# Exploring minibinder substitutions against a Stenotrophomonas DUF4952 domain-containing protein

Target sequence: MSNPMFHPALYVLLLASLSGDRAPAQALADWELQGRADGLARPDTRCQDFLQAMGRKPAGLEYVGCTQDDVSYIKPMQAHYRVAGARAEQVEAYLHATFGMPVLRYTCCGWSNGGPYTWREGADTLRYQIGMGVESLPHDRAEWRRIEAFNVTVEVFRQSP

Starting binder: MKLYYNPKLGPFYYFYFPKGIVGLKIHKGKLYVKFYDFKDEKDAKEAFKIALKELLEIERRKR

Co-folded model of the target and the binder:
Amino acid sequence: MSNPMFHPALYVLLLASLSGDRAPAQALADWELQGRADGLARPDTRCQDFLQAMGRKPAGLEYVGCTQDDVSYIKPMQAHYRVAGARAEQVEAYLHATFGMPVLRYTCCGWSNGGPYTWREGADTLRYQIGMGVESLPHDRAEWRRIEAFNVTVEVFRQSP
Amino acid sequence: MKLYYNPKLGPFYYFYFPKGIVGLKIHKGKLYVKFYDFKDEKDAKEAFKIALKELLEIERRKR
């Protein structure tokens, strides 16, 4: 065993499950001690369609994949989505009403919700970050239907900054 | 330093630091900068210098 347990009763239960699983049990214990309070994802969280997993994925929003990164401080898992410009206003409204995401504004170089937006949700009060946007020359919302696709990104984090 | 980048989300590169976030974008020869969560101007300035160096290297590699 490469890591000692510090709470005998708790670690006895975890050891009963450890056929070579010391790292997962220690990771979960570390998460319980600090990560949960920081809004970090549980150690067993998979990179996935987080909106579908929480049951709050609007019609018209297409999941395109999830990427994760172990190099940056925050070790994000990023779910990527697309929505056709013709449906983008409906998705914007849903994300605003459901999560409080700021409505999109045109700023330098395109439409966006104005930067990182986060909320906490679920039994573990997991911190989610969401953004929606697209690079665009047109400044008018009426032109959204001509934009092939807007992007939506939902992130969870495995490490605090 | 890891670049968090989604050019289709909106045009900014977001650089995450322990004390805050720096958003950078170069467009038509202008540099746009946004800061999030920094409590101390010195920390934001240091983060900006690091983030800018990274962005310029990324842009150089695109050429």

All structures and binding effects here are computed estimates, and only experiments could confirm them.

## Tyr36→Phe

Binder Tyr36 hydrogen-bonded to the backbone of target Gly114 and rested against Gly115 and Pro116. The mutant ranked level with the parent sequence, the best design so far, and was not kept. In a shifted pose, Phe36 retained the packing without the bond, suggesting that the hydroxyl was dispensable.

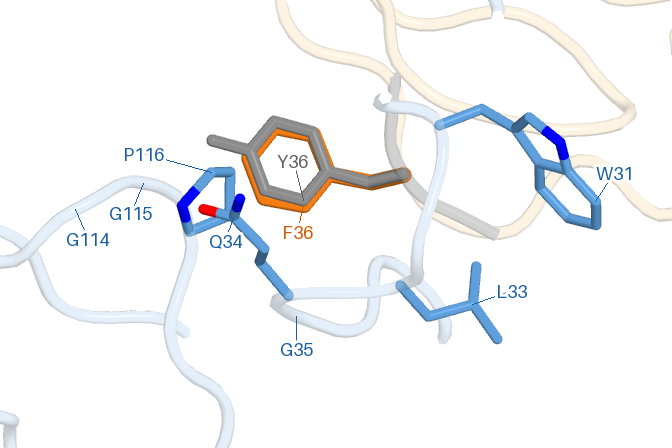
Tyr36→Phe near target Gly114, Gly115 and Pro116, with the old side chain gray, the new one orange and target residues blue. Each close-up shows one of several predicted models, with close polar atoms joined by dashes; a bond that most other predictions lack is treated as absent in the text.

## Lys2→Asn + Leu9→Asp + His27→Leu

Lys2 touched target Val71, Leu9 touched Gly131, and His27 lay against Cys108 and Cys109. Predicted affinity was lower. No reliable pose emerged, so the cause is uncertain, though burying a charge in place of leucine could be costly.

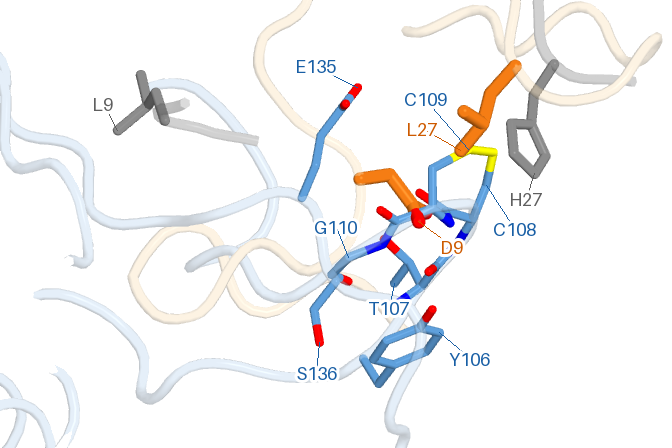
Leu9→Asp and His27→Leu, overlaid on the parent's pose near target Cys108, Cys109 and Glu135.

## Lys2→Leu + Pro11→Trp + Lys34→Gln

Lys2 contacted target Val71, Pro11 sat on Cys109, and Lys34 grazed Gly114. This combination ranked lower. The binder could not be placed confidently, leaving no contacts to explain the decline.

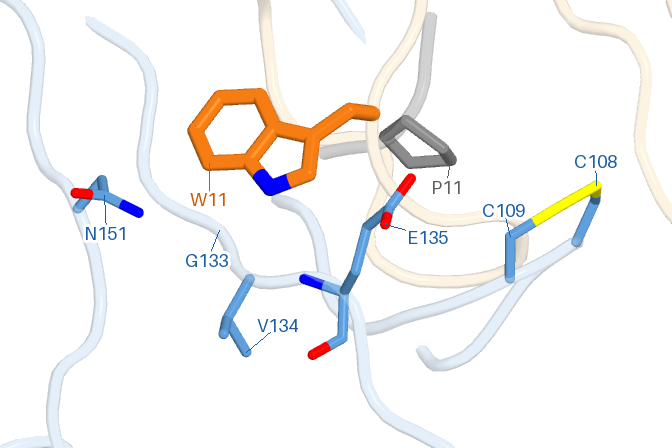
Pro11→Trp, overlaid on the parent's pose near target Cys108, Cys109 and Glu135.

## Pro7→Lys + Lys34→Asn + Asp37→Glu

Neither Pro7 nor Asp37 had a stable partner, and Lys34 only brushed target Gly114. Predicted affinity was much higher, and this mutant became the parent sequence.

Lys7 formed a salt bridge with target Glu135, the longer Glu37 hydrogen-bonded to Thr118, and Asn34 made no lasting contact. Binder Lys8 also engaged target Gln78 and Thr153, while the backbone of binder Leu9 bonded to target Ser112. Better anchoring of the binder's loops plausibly helped, but no single substitution can take the credit.

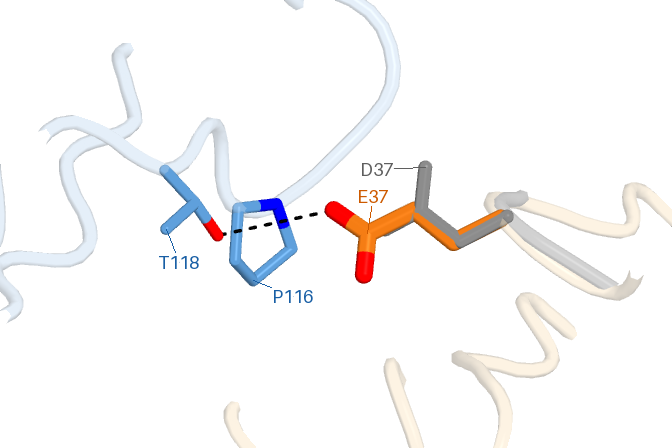
Asp37→Glu beside target Pro116 and Thr118.

## Lys25→Gln

Lys25 leaned on target Cys109 and paired with Glu135. The mutant ranked far lower. Gln25 bonded to the backbone of target Cys108, but the pose moved, and binder Tyr4 lost its hydrogen bonds to target Gln78 and Glu155. Lysine's charge and long aliphatic stem may have helped hold the binder in register.

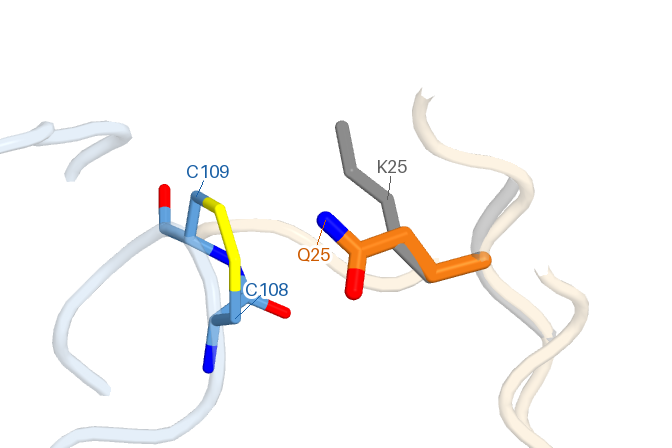
Lys25→Gln beside target Cys108 and Cys109.

## Leu56→Lys

Leu56, in the binder's helix, had no persistent target contact. Predicted affinity was essentially unchanged, and the parent sequence stayed. Lys56 made none either, which probably explains the tolerance.

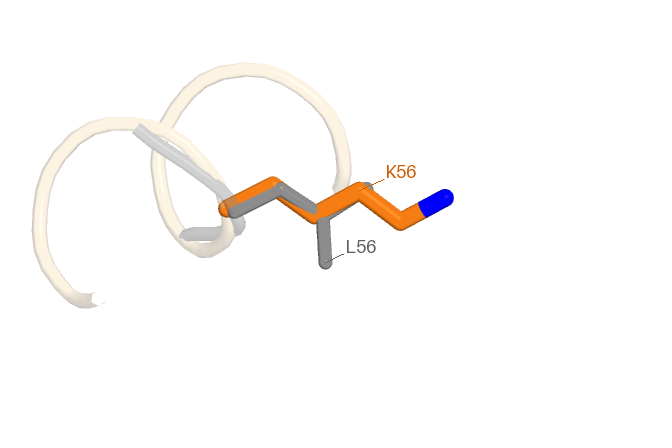
Leu56→Lys, with no target residue close enough to show.

## Tyr36→Leu

In the current parent sequence, Tyr36 touched target Gly114 and bonded to its backbone. The mutant ranked higher and was carried forward.

Leu36 settled against target Gly115, and binder Asn34 took over the bond to Gly114. Glycines leave their backbone exposed, and a smaller nonpolar side chain may have let Asn34 reach it. The earlier, neutral phenylalanine was tested without Asn34, so the two are not directly comparable.

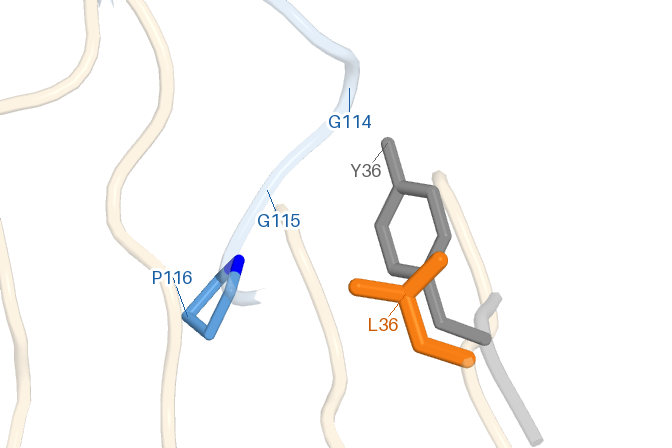
Tyr36→Leu beside target Gly114, Gly115 and Pro116.

## Pro11→Ala

Pro11 rested on target Cys109 and Gly110. The ranking hardly moved, and proline was retained. Ala11 still reached Cys109, so a small nonpolar side chain seemed sufficient.

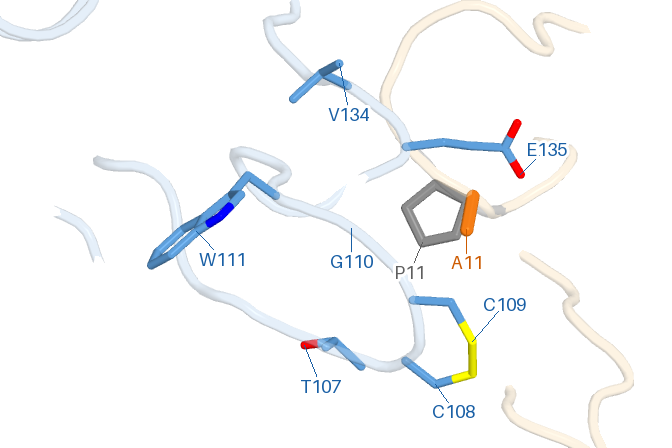
Pro11→Ala near target Cys109 and Gly110.

## His27→Asn

His27 lay against target Cys108 and Cys109. Predicted affinity stayed about the same, leaving the parent sequence in place. Asn27 covered both cysteines too, suggesting that the ring was unnecessary.

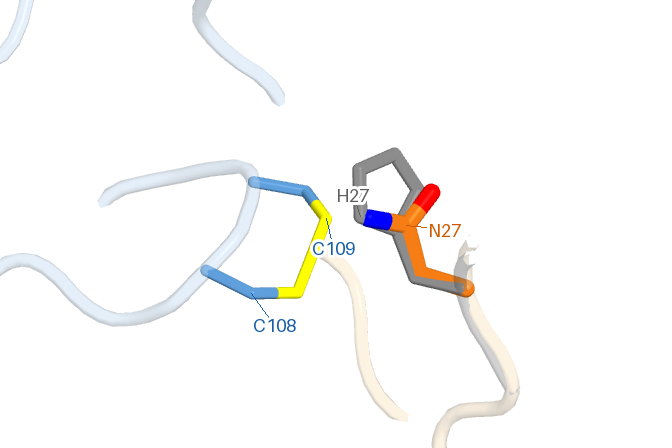
His27→Asn beside target Cys108 and Cys109.

## Tyr4→His + Leu9→Met + Pro11→Lys

Tyr4 lay across target Ile74 and Pro76 and bonded to Gln78 and Glu155. Leu9 nestled among target Gly115, Pro116, Gly131, Met132 and Thr153, while Pro11 touched Cys109 and Gly110. Together, the substitutions ranked much lower.

The pose shifted, taking His4 to target Tyr73 and Pro161. Met9 kept only Pro116 and Gly131, and Lys11 met Cys109 and Glu135 as binder Lys7 lost its salt bridge. Disturbing several anchors at once probably unseated the loop.

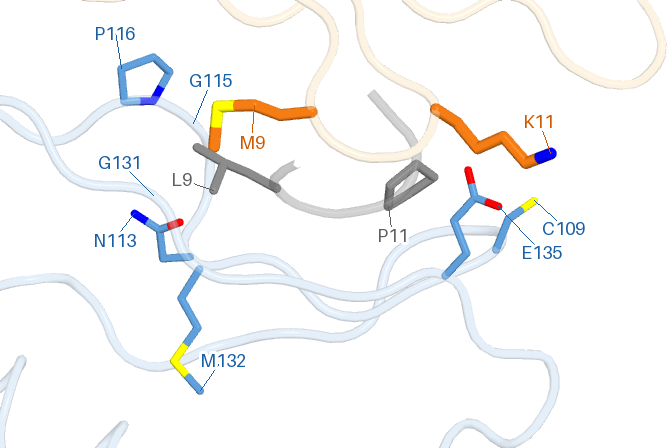
Leu9→Met and Pro11→Lys near target Cys109, Pro116, Gly131 and Glu135.

## Lys2→Ile + Leu9→Ile + Gly10→Arg

Lys2 formed a salt bridge with target Asp69, Leu9 filled the patch around Pro116 and Met132, and Gly10 skimmed Trp111 and Gly133 through Glu135. Predicted affinity was far lower.

Ile2 found no partner, and Ile9 lost the backbone bond to target Ser112. Arg10 made a backbone bond with target Val134, but binder Lys7 and Lys8 gave up polar contacts. Added bulk and altered branching may have distorted the loop.

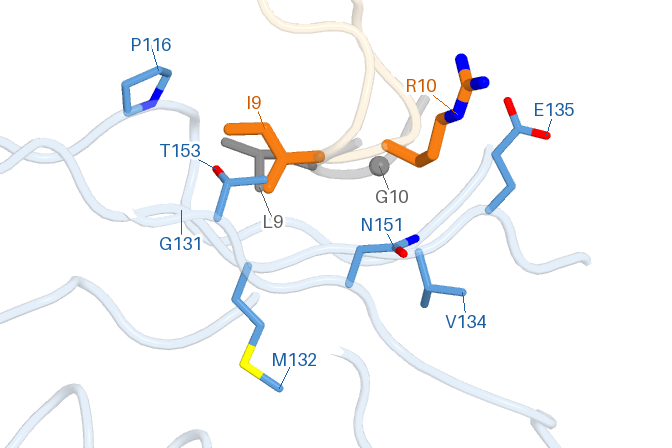
Leu9→Ile and Gly10→Arg near target Pro116, Met132, Val134 and Glu135.

## Glu37→Pro

Glu37 hydrogen-bonded to target Thr118. Proline here ranked far below the parent sequence. It only grazed target Leu28, and the binder moved, breaking bonds from its Tyr4 and Asn6 to target Glu155 and Thr153. Either the missing carboxylate or proline's rigid backbone could be responsible.

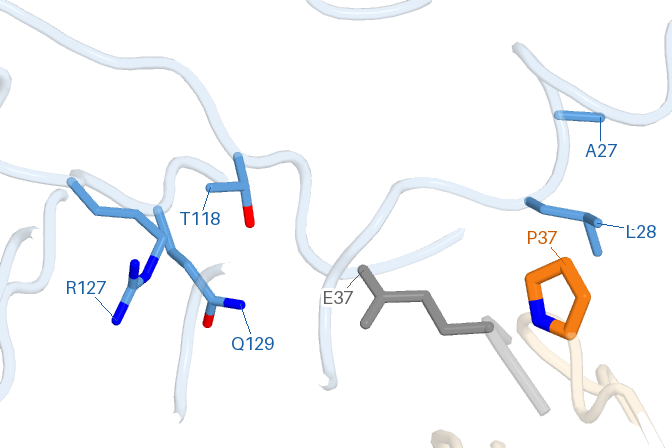
Glu37→Pro near target Leu28 and Thr118.

## Asn6→Tyr + Tyr16→Val + Glu37→Thr

Asn6 bonded to target Thr153, and Glu37 to Thr118. Tyr16 spanned target Ile74, Pro116 and Phe157 and bonded to Glu155. The mutant's predicted affinity was much lower. The pose changed, and none of the new residues held a stable contact. Valine was probably too short to replace the aromatic ring, although the other losses may have mattered as much.

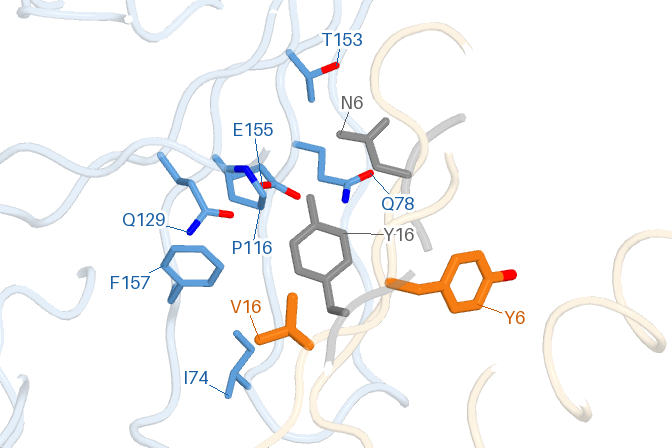
Asn6→Tyr and Tyr16→Val near target Ile74, Thr153, Glu155 and Phe157.

## Lys2→Val + Tyr16→Lys + Glu37→Asp

Lys2 paired with target Asp69, Tyr16 covered the patch around Ile74 and Phe157, and Glu37 reached Thr118. This set ranked far lower and yielded no trustworthy pose. Lysine may suit that largely nonpolar patch poorly, but its effect was not isolated.

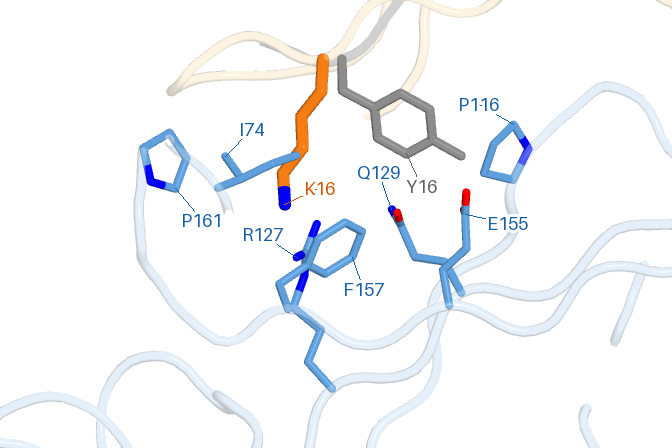
Tyr16→Lys, overlaid on the parent's pose near target Ile74, Pro116, Glu155 and Phe157.

## Lys8→Asn + Ile21→Tyr + Lys25→Asn

Lys8 bonded to target Gln78 and stretched along His80, Asn151 and Thr153. Ile21 touched target Pro116, and Lys25 lay on Cys108 and Cys109. Predicted affinity came out much lower.

Tyr21 added a bond to target Gln129, but Asn8 retained only Gln78 and Thr153, and Asn25 scarcely reached the cysteines. Shortening both lysines likely sacrificed useful packing.

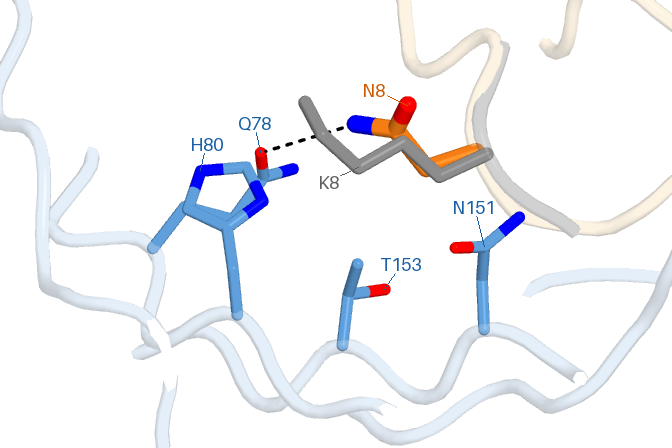
Lys8→Asn near target Gln78, His80, Asn151 and Thr153.

## Lys2→Glu + Asn34→Lys + Glu37→Ala

Lys2 paired with target Asp69, Asn34 bonded to the Gly114 backbone, and Glu37 bonded to Thr118. The mutant ranked lower. All those interactions disappeared in a shifted pose, with Lys34 merely brushing target Thr107, Ser112 and Gly114. Repulsion between Glu2 and target Asp69 may have contributed.

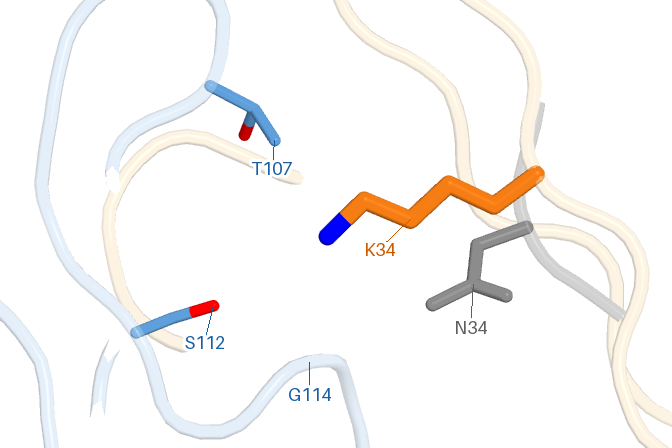
Asn34→Lys near target Thr107, Ser112 and Gly114.

## The resulting design

The best design carried Pro7→Lys + Lys34→Asn + Tyr36→Leu + Asp37→Glu. It ranked far higher than the starting binder, and its interface was predicted with confidence.

Final binder: MKLYYNKKLGPFYYFYFPKGIVGLKIHKGKLYVNFLEFKDEKDAKEAFKIALKELLEIERRKR

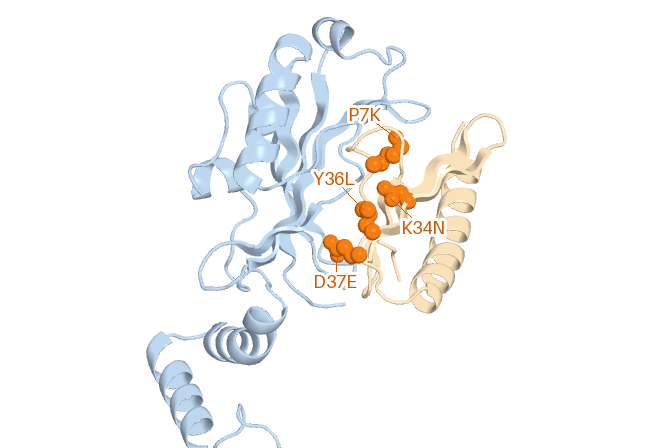
The final complex, with the target pale blue, the binder pale orange and the substituted side chains as orange spheres.

## What this target wants from a binder

The predictions favor a closely fitted N-terminal loop, with binder Lys2 and Lys7 facing target Asp69 and Glu135, and Asn6, Lys8 and Leu9 gathered around target Thr153. Binder Tyr4 and Tyr16 offer rings for the surface around target Ile74 and hydroxyls for Glu155. These preferences are tentative, since those positions changed only in combinations.

Single substitutions give firmer support for binder Lys25 beside target Cys108 and Cys109, and for compact, nonpolar Leu36 at Gly115, with Asn34 bonding nearby. They also favor Glu37, within reach of target Thr118, over proline. Binder Ala11, Asn27 and Lys56 were each tolerated without gain.

The predictions argue against glutamine at binder position 25 and proline at 37, and more cautiously against crowding positions 9 to 11 or replacing either interface tyrosine at 4 and 16. Above all, they disfavor gaining a local contact while displacing the anchors elsewhere.